Researcher: The target is a DNA primase/nucleoside triphosphatase C-terminal domain-containing protein from Streptomycetaceae, possibly just one domain of it.

Its sequence is: MRIATTAYAETEDHIGRFLGESCRIEPGLRAEQAGLYAAYKRWCQSEGAPAVSSRAFAARVREVMGLASPKEMILSNQRKYYPGIGLVADEETA

The starting design, an 86-residue minibinder, is: SMPEARRLHRRVRNPKAKRLLKIHADLVERLPRRKSIRKGRVMIRNLRYLLRQFGGDRAARRMIEVLLRIIERTVRIVERRARARQ

A model of the two together, with the target as the first chain:
Amino acid sequence: MRIATTAYAETEDHIGRFLGESCRIEPGLRAEQAGLYAAYKRWCQSEGAPAVSSRAFAARVREVMGLASPKEMILSNQRKYYPGIGLVADEETA
Amino acid sequence: SMPEARRLHRRVRNPKAKRLLKIHADLVERLPRRKSIRKGRVMIRNLRYLLRQFGGDRAARRMIEVLLRIIERTVRIVERRARARQ
Repeated sequence: MRIATTAYAETEDHIGRFLGESCRIEPGLRAEQAGLYAAYKRWCQSEGAPAVSSRAFAARVREVMGLASPKEMILSNQRKYYPGIGLVADEETA
Repeated sequence: SMPEARRLHRRVRNPKAKRLLKIHADLVERLPRRKSIRKGRVMIRNLRYLLRQFGGDRAARRMIEVLLRIIERTVRIVERRARARQ
């Protein structure tokens, strides 16, 4: 039981590390669900880490950001966005 | 110091602040091996936002100040070395 809990903690740190070092956390920003997962997968490849499923990733992002329900997501043009997160992918363009 | 930041983290009350600050403490601890100016600047910006958002929690405020000091020193060292090579 406790060993399984430790494994979950390591997975959360993995996704948390992506968010803290590759994303800006700031009000007024938004990140599309599909786009953020794509960036996460690229980050995993560069880190040599296996990516989790898109469903598991989305659940962890919502947990870390305190988004308890789908109502807290931004809906625009039939796409969903995480509020308060922006991709740092603009580093290549800036 | 990192031990001081970890002790302060235990006293952070706000659940969102506590999760985000654990994430950043883990990142700061890894930063010296990575020596990335870019990642350091991202972390500084995020921590300054967290300071504005959660600075009313004294433990969170102090923890963020400790983390920022460590990161800013590391980034300055990396920047200085990069300029010296040019």

What is the site like?

Modeller: Target helices supply G16, G20, V64 and M65, bordered by charged residues such as R17, E21, E47 and E63. Beside them, a strand and loop run from C23 to P27. The binder covers this surface with its second and third helices. All the structures and binding changes here are computational predictions, with no laboratory measurement behind them.

Researcher: The starting design is the current lead. What does K22L, in its second helix, do?

Modeller: It ranks about the same and is not kept. Neither lysine nor leucine holds a steady target contact here, so the added hydrophobic surface seems to have no partner.

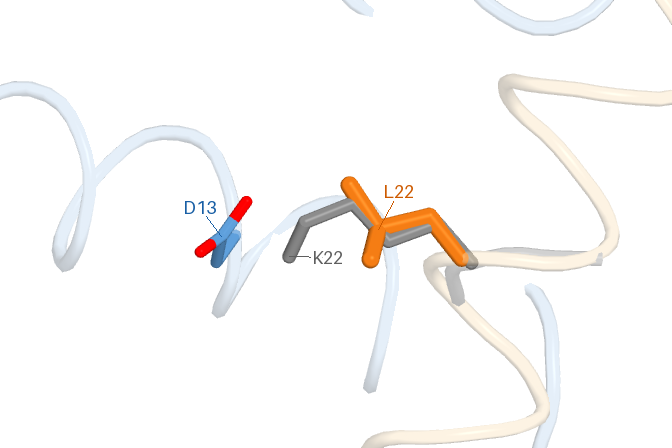
Binder mutation K22L near target D13, with the old side chain in gray, the new in orange and the target in blue. Throughout, dashed lines are the polar contacts of just the one model drawn; some don't hold up in repeat predictions, and the text doesn't count them.

Researcher: What about R19K, on the same helix?

Modeller: That is expected to reduce affinity, so arginine stays. Binder R19 rests against target E63 and hydrogen-bonds to its backbone. Lysine makes a salt bridge with E63 instead, while binder K16 loses its hold on target M65. The charge is unchanged, which suggests that arginine's shape and hydrogen bonding matter.

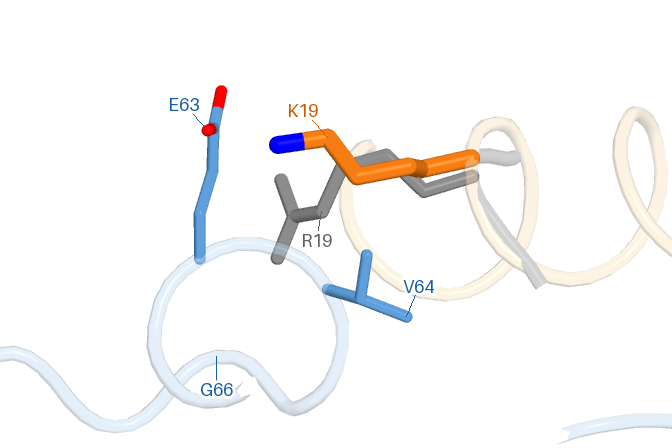
R19K beside target E63, V64 and G66.

Researcher: And K22G together with R34D?

Modeller: The ranking is essentially unchanged, and neither is adopted. Position 22 still has no steady partner. Binder R34, also in the second helix, pairs with target E47, whereas aspartate sits near the like-charged target E21. The contacts don't explain why this is tolerated.

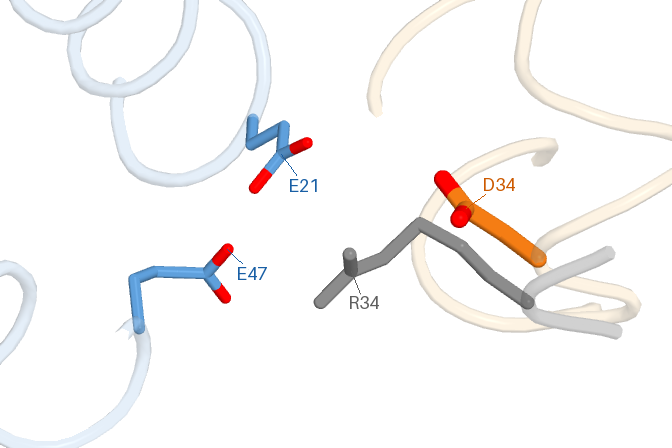
R34D with target E21 and E47.

Researcher: How does I23R with R30A fare?

Modeller: It is a large predicted loss. In the current lead's second helix, I23 lies against target G16 and V64, and R30 against target R17. The variant cannot be placed reliably on the target. Forcing a charge into a nonpolar contact is a plausible cause, though this step doesn't separate the mutations.

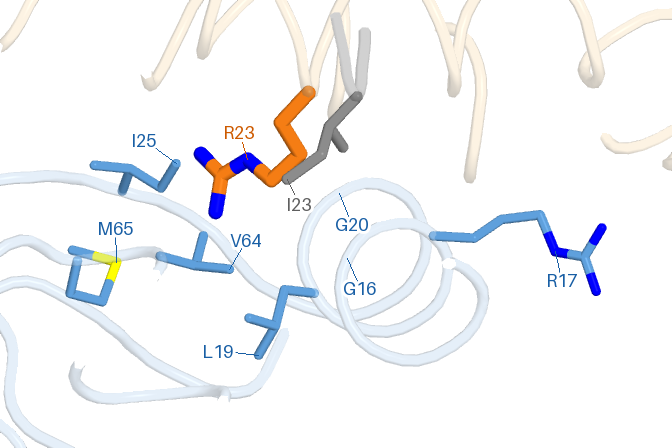
I23R among target G16, G20, V64 and M65.

Researcher: In the third helix, what does R45D do?

Modeller: It is computed to be neutral, so the current lead stands. Binder R45 leans on the like-charged target R24 and forms a salt bridge with target E26. Aspartate pairs with R24 instead, and binder N46 loses a hydrogen bond to target G20. These changes may roughly cancel.

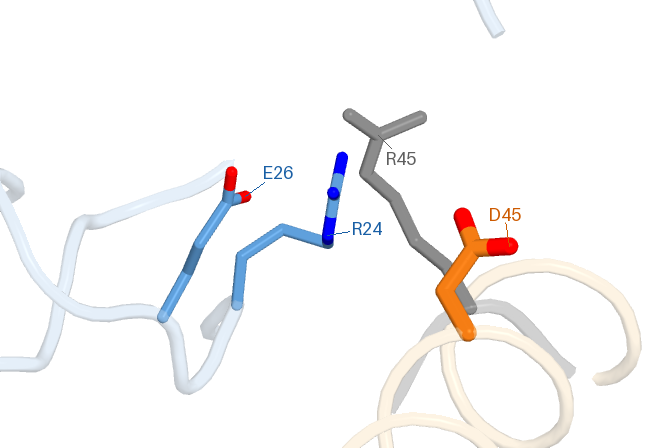
R45D with target R24 and E26.

Researcher: What about R45A with L50F, both in that helix?

Modeller: This pair outperforms the start in silico and becomes the current lead. Alanine still touches target R24, without the charge repulsion but also without the E26 salt bridge. Phenylalanine reaches target I25, where leucine has no steady contact. Either the relieved repulsion or the new hydrophobic contact could be responsible.

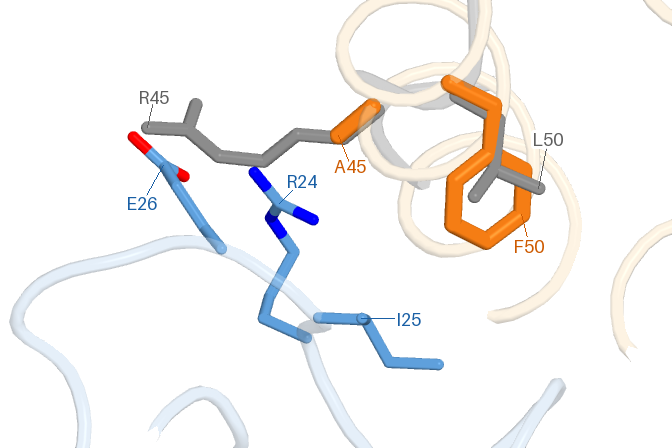
R45A and L50F with target R24, I25 and E26.

Researcher: On that background, what does H24D do?

Modeller: No real change in affinity is predicted, and histidine stays. Binder H24, in the second helix, only grazes target G20 and I25, and aspartate makes no lasting contact. There is apparently little to lose.

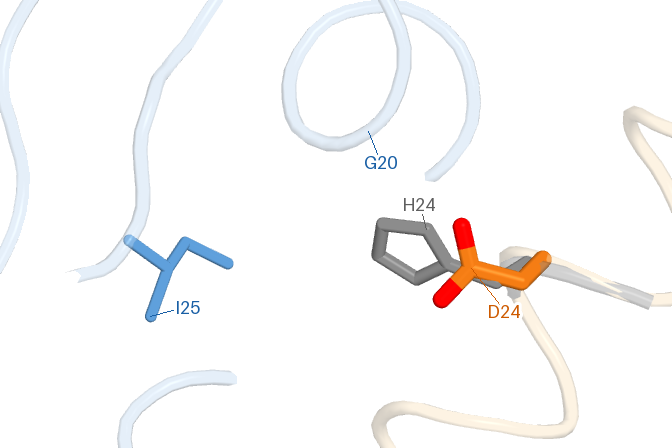
H24D near target G20 and I25.

Researcher: And R19H combined with N46M?

Modeller: That ranks far lower. In the current lead, R19 lies along target E63 and V64. Binder N46, in the third helix, hydrogen-bonds to target R24 and the backbone of C23 and I25. The variant has no dependable pose. Methionine lacks the amide that makes those bonds, but the histidine may contribute too.

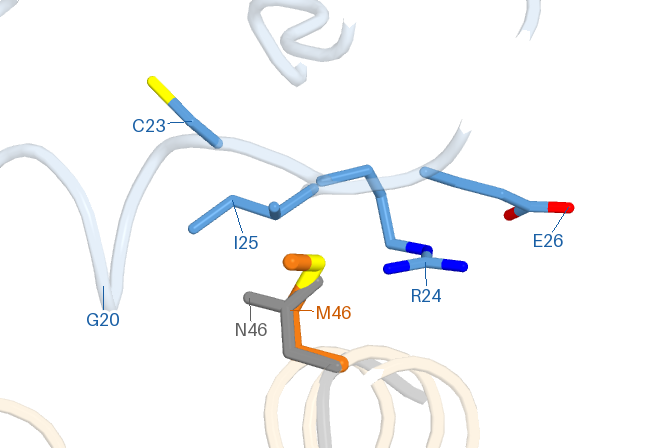
N46M overlaid on the earlier design's pose, with target G20, C23, R24 and I25.

Researcher: What happens with R38W?

Modeller: It is expected to reduce affinity sharply. Binder R38, early in the third helix, forms a salt bridge with target D90 in the current lead. With tryptophan, the binding arrangement becomes uncertain. Lost charge or added bulk might be the cause, but R38's contacts vary between designs and don't readily explain so large an effect.

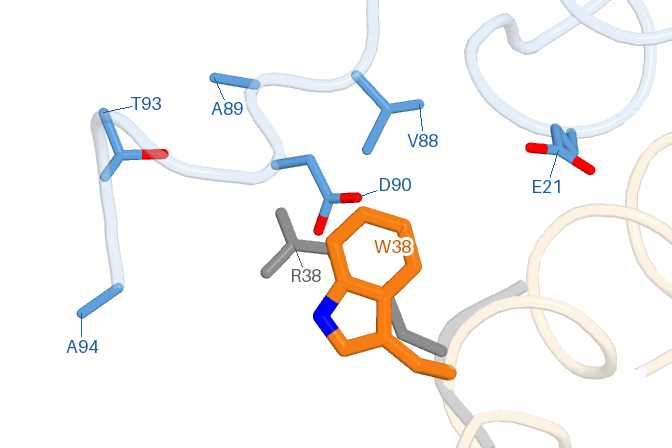
R38W superimposed on the earlier design's pose, near target E21, V88 and D90.

Researcher: How does R34Q compare?

Modeller: It ranks level with the current lead and is not carried forward. Arginine's salt bridges to target E21 and E47 give way to a hydrogen bond from glutamine to E21. Binder K39 pairs with the same glutamates, which may make this charge dispensable.

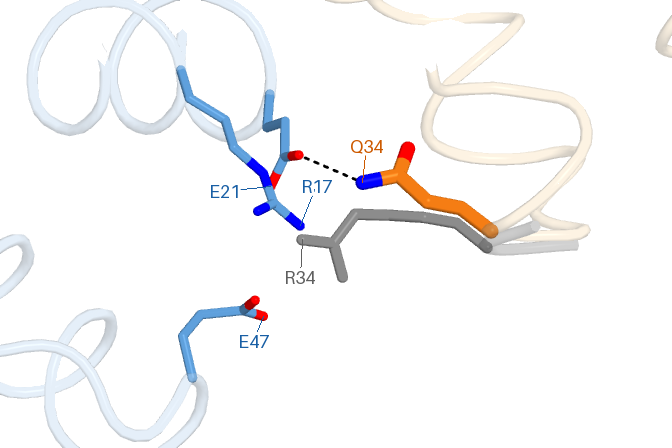
R34Q with target R17, E21 and E47.

Researcher: What about A45E with F50D?

Modeller: The pair is computed to be strongly unfavorable. Binder A45 and F50 touch target R24 and I25 respectively, and the variant has no trustworthy placement. Since an acid is tolerated in R45D, the likelier culprit is a charged aspartate facing hydrophobic I25, though that is an inference.

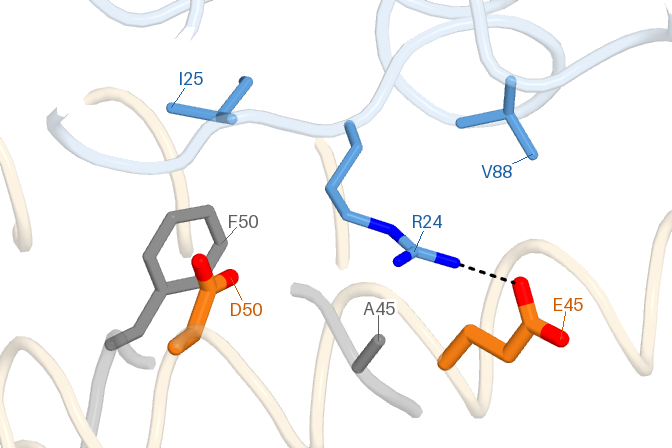
A45E and F50D with target R24, I25 and V88.

Researcher: And K22L with F50L?

Modeller: That underperforms in silico. In the current lead, K22 has a salt bridge to target D13 and F50 meets target I25, and neither leucine keeps a steady contact. K22L alone is neutral in the starting design, which points toward the lost ring, but there it has no salt bridge to give up.

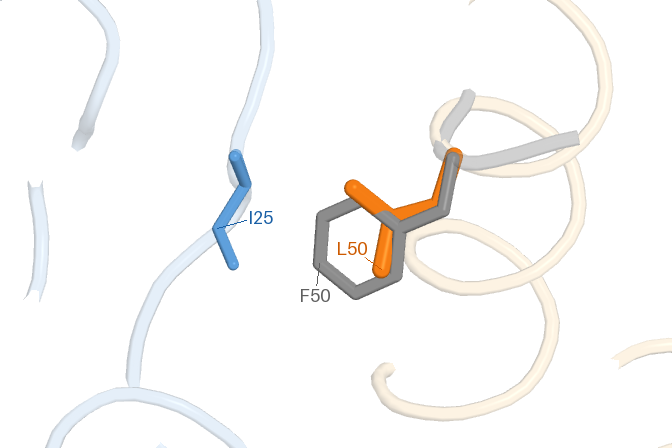
F50L beside target I25.

Researcher: What does I23H with R30W do?

Modeller: It brings a large predicted loss. Histidine keeps isoleucine's contacts with target G16 and V64 and adds a hydrogen bond to target R60. Tryptophan only brushes target R17, where arginine rests against it, and binder K16 lets go of target M65. The new bond may not repay placing a polar ring on a nonpolar patch, although either mutation could be responsible.

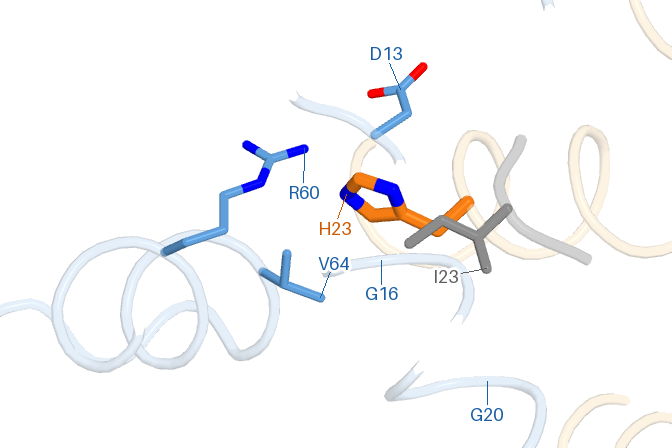
I23H with target G16, R60 and V64.

Researcher: How about Y49S, in the third helix?

Modeller: It is expected to enhance affinity, and it joins R45A and L50F in the current lead. Tyrosine spans target I25, E26 and P27, while serine touches only E26. However, binder L20 now reaches I25, binder R52 pairs with E26, and binder Q53 meets P27. Removing the bulky ring probably lets its neighbors settle against the target.

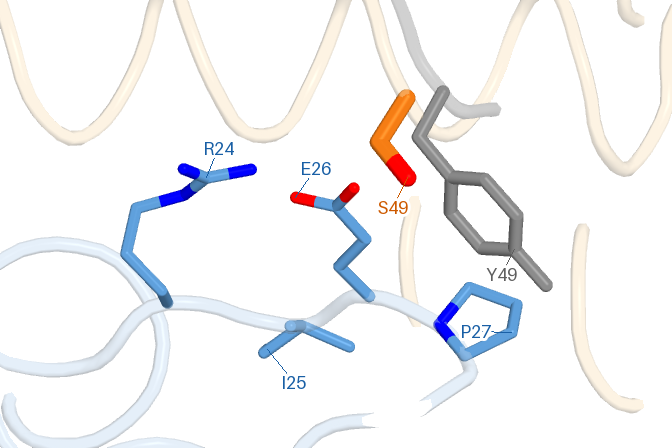
Y49S with target I25, E26 and P27.

Researcher: From there, what does R30F with F50W do?

Modeller: It ranks lower, so neither is kept. Phenylalanine loses arginine's contact with target R17. Tryptophan stays on target I25 and hydrogen-bonds to its backbone, but binder L20, N46 and S49 lose packing against target V64, I25 and E26 respectively. The larger ring may displace them, although the change at 30 could also matter.

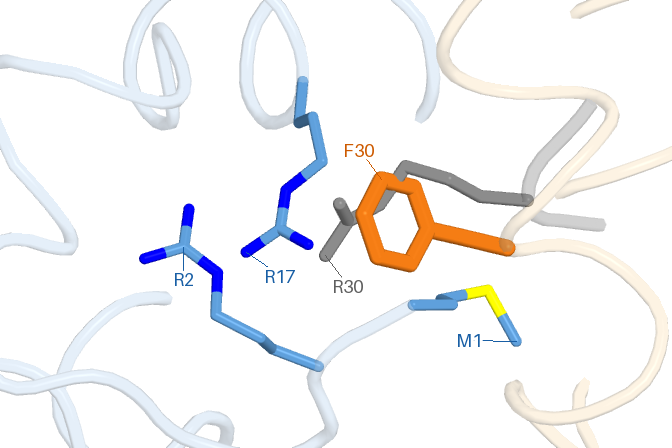
R30F with target M1, R2 and R17.

Researcher: And L20F with S49R?

Modeller: That underperforms badly in silico. At position 20, in the second helix, phenylalanine adds target M65 to leucine's contacts with I25 and V64. Arginine forms a salt bridge with target E26, which serine merely touches, but also presses against the positive target R24. Binder K16, R19 and N46 each lose some packing, so crowding from either larger residue may outweigh the new contacts.

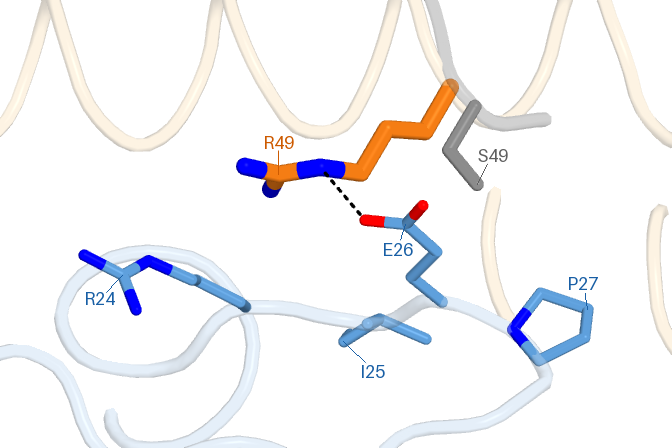
S49R with target R24, I25, E26 and P27.

Researcher: What does R34V do?

Modeller: Predicted affinity stays about the same, and arginine is retained. Valine gives up the salt bridges to target E21 and E47 and makes no steady contact of its own. As with aspartate and glutamine, this suggests that those charge pairs contribute little.

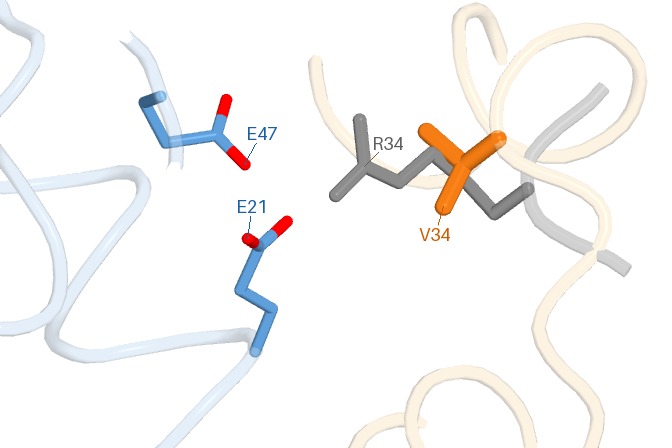
R34V near target E21 and E47.

Researcher: And N46Y?

Modeller: It is computed to be highly unfavorable. Binder N46 hydrogen-bonds to target R24 and the backbone of G20, C23 and I25, whereas the tyrosine variant finds no convincing pose. A compact amide can both donate and accept hydrogen bonds in a tight space, which a large ring probably cannot reproduce. This step isolates position 46 and agrees with the result for the pair containing N46M.

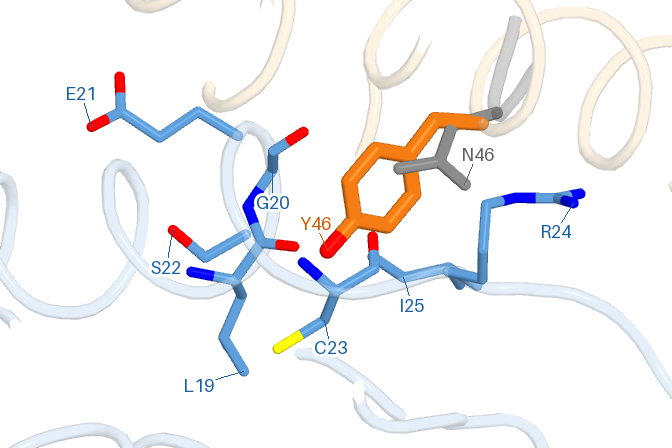
N46Y overlaid on the earlier design's pose, with target G20, C23, R24 and I25.

Researcher: Which design ranks highest overall?

Modeller: The one carrying R45A, Y49S and L50F. It ranks far higher than the start, and its interface is predicted with confidence.

Its sequence is: SMPEARRLHRRVRNPKAKRLLKIHADLVERLPRRKSIRKGRVMIANLRSFLRQFGGDRAARRMIEVLLRIIERTVRIVERRARARQ

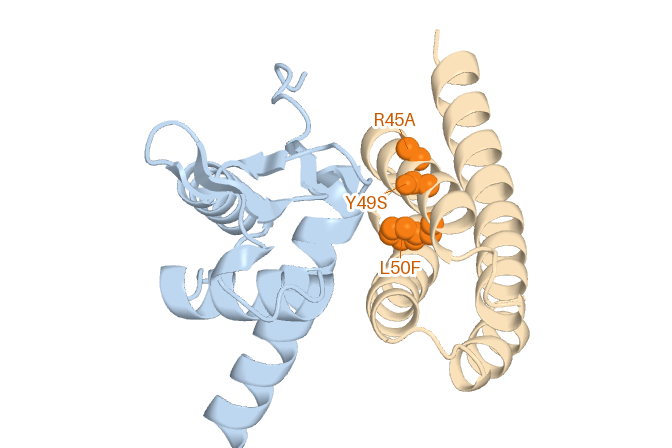
The whole final complex, with the target pale blue, the binder pale orange, and the side chains from R45A, Y49S and L50F as orange spheres.

Researcher: So what does this target want from a binder?

Modeller: In the binder's third helix, the predictions favor asparagine at 46 to bond with the target's backbone, phenylalanine at 50 against target I25, and a small residue at 49, which seems to let R52 and Q53 reach the target loop. Alanine suits 45, though its benefit is never separated from that of F50, and arginine is strongly preferred to tryptophan at 38.

In the second helix, they favor arginine at 19 against target E63, aliphatic residues at 20 and 23 over target V64, and arginine at 30. The evidence for 20, 23, 30 and 50 comes only from paired mutations. Binder L27, K39 and V42 also line the interface but are untested, while 24 and 34 tolerate the substitutions tried.

The predictions argue against bulk at 46, and more tentatively against polar or charged residues at 23, an acid at 50, and larger side chains at 20, 49 and 50. An extra hydrogen bond or salt bridge does not ensure a predicted gain when the packing around it is lost.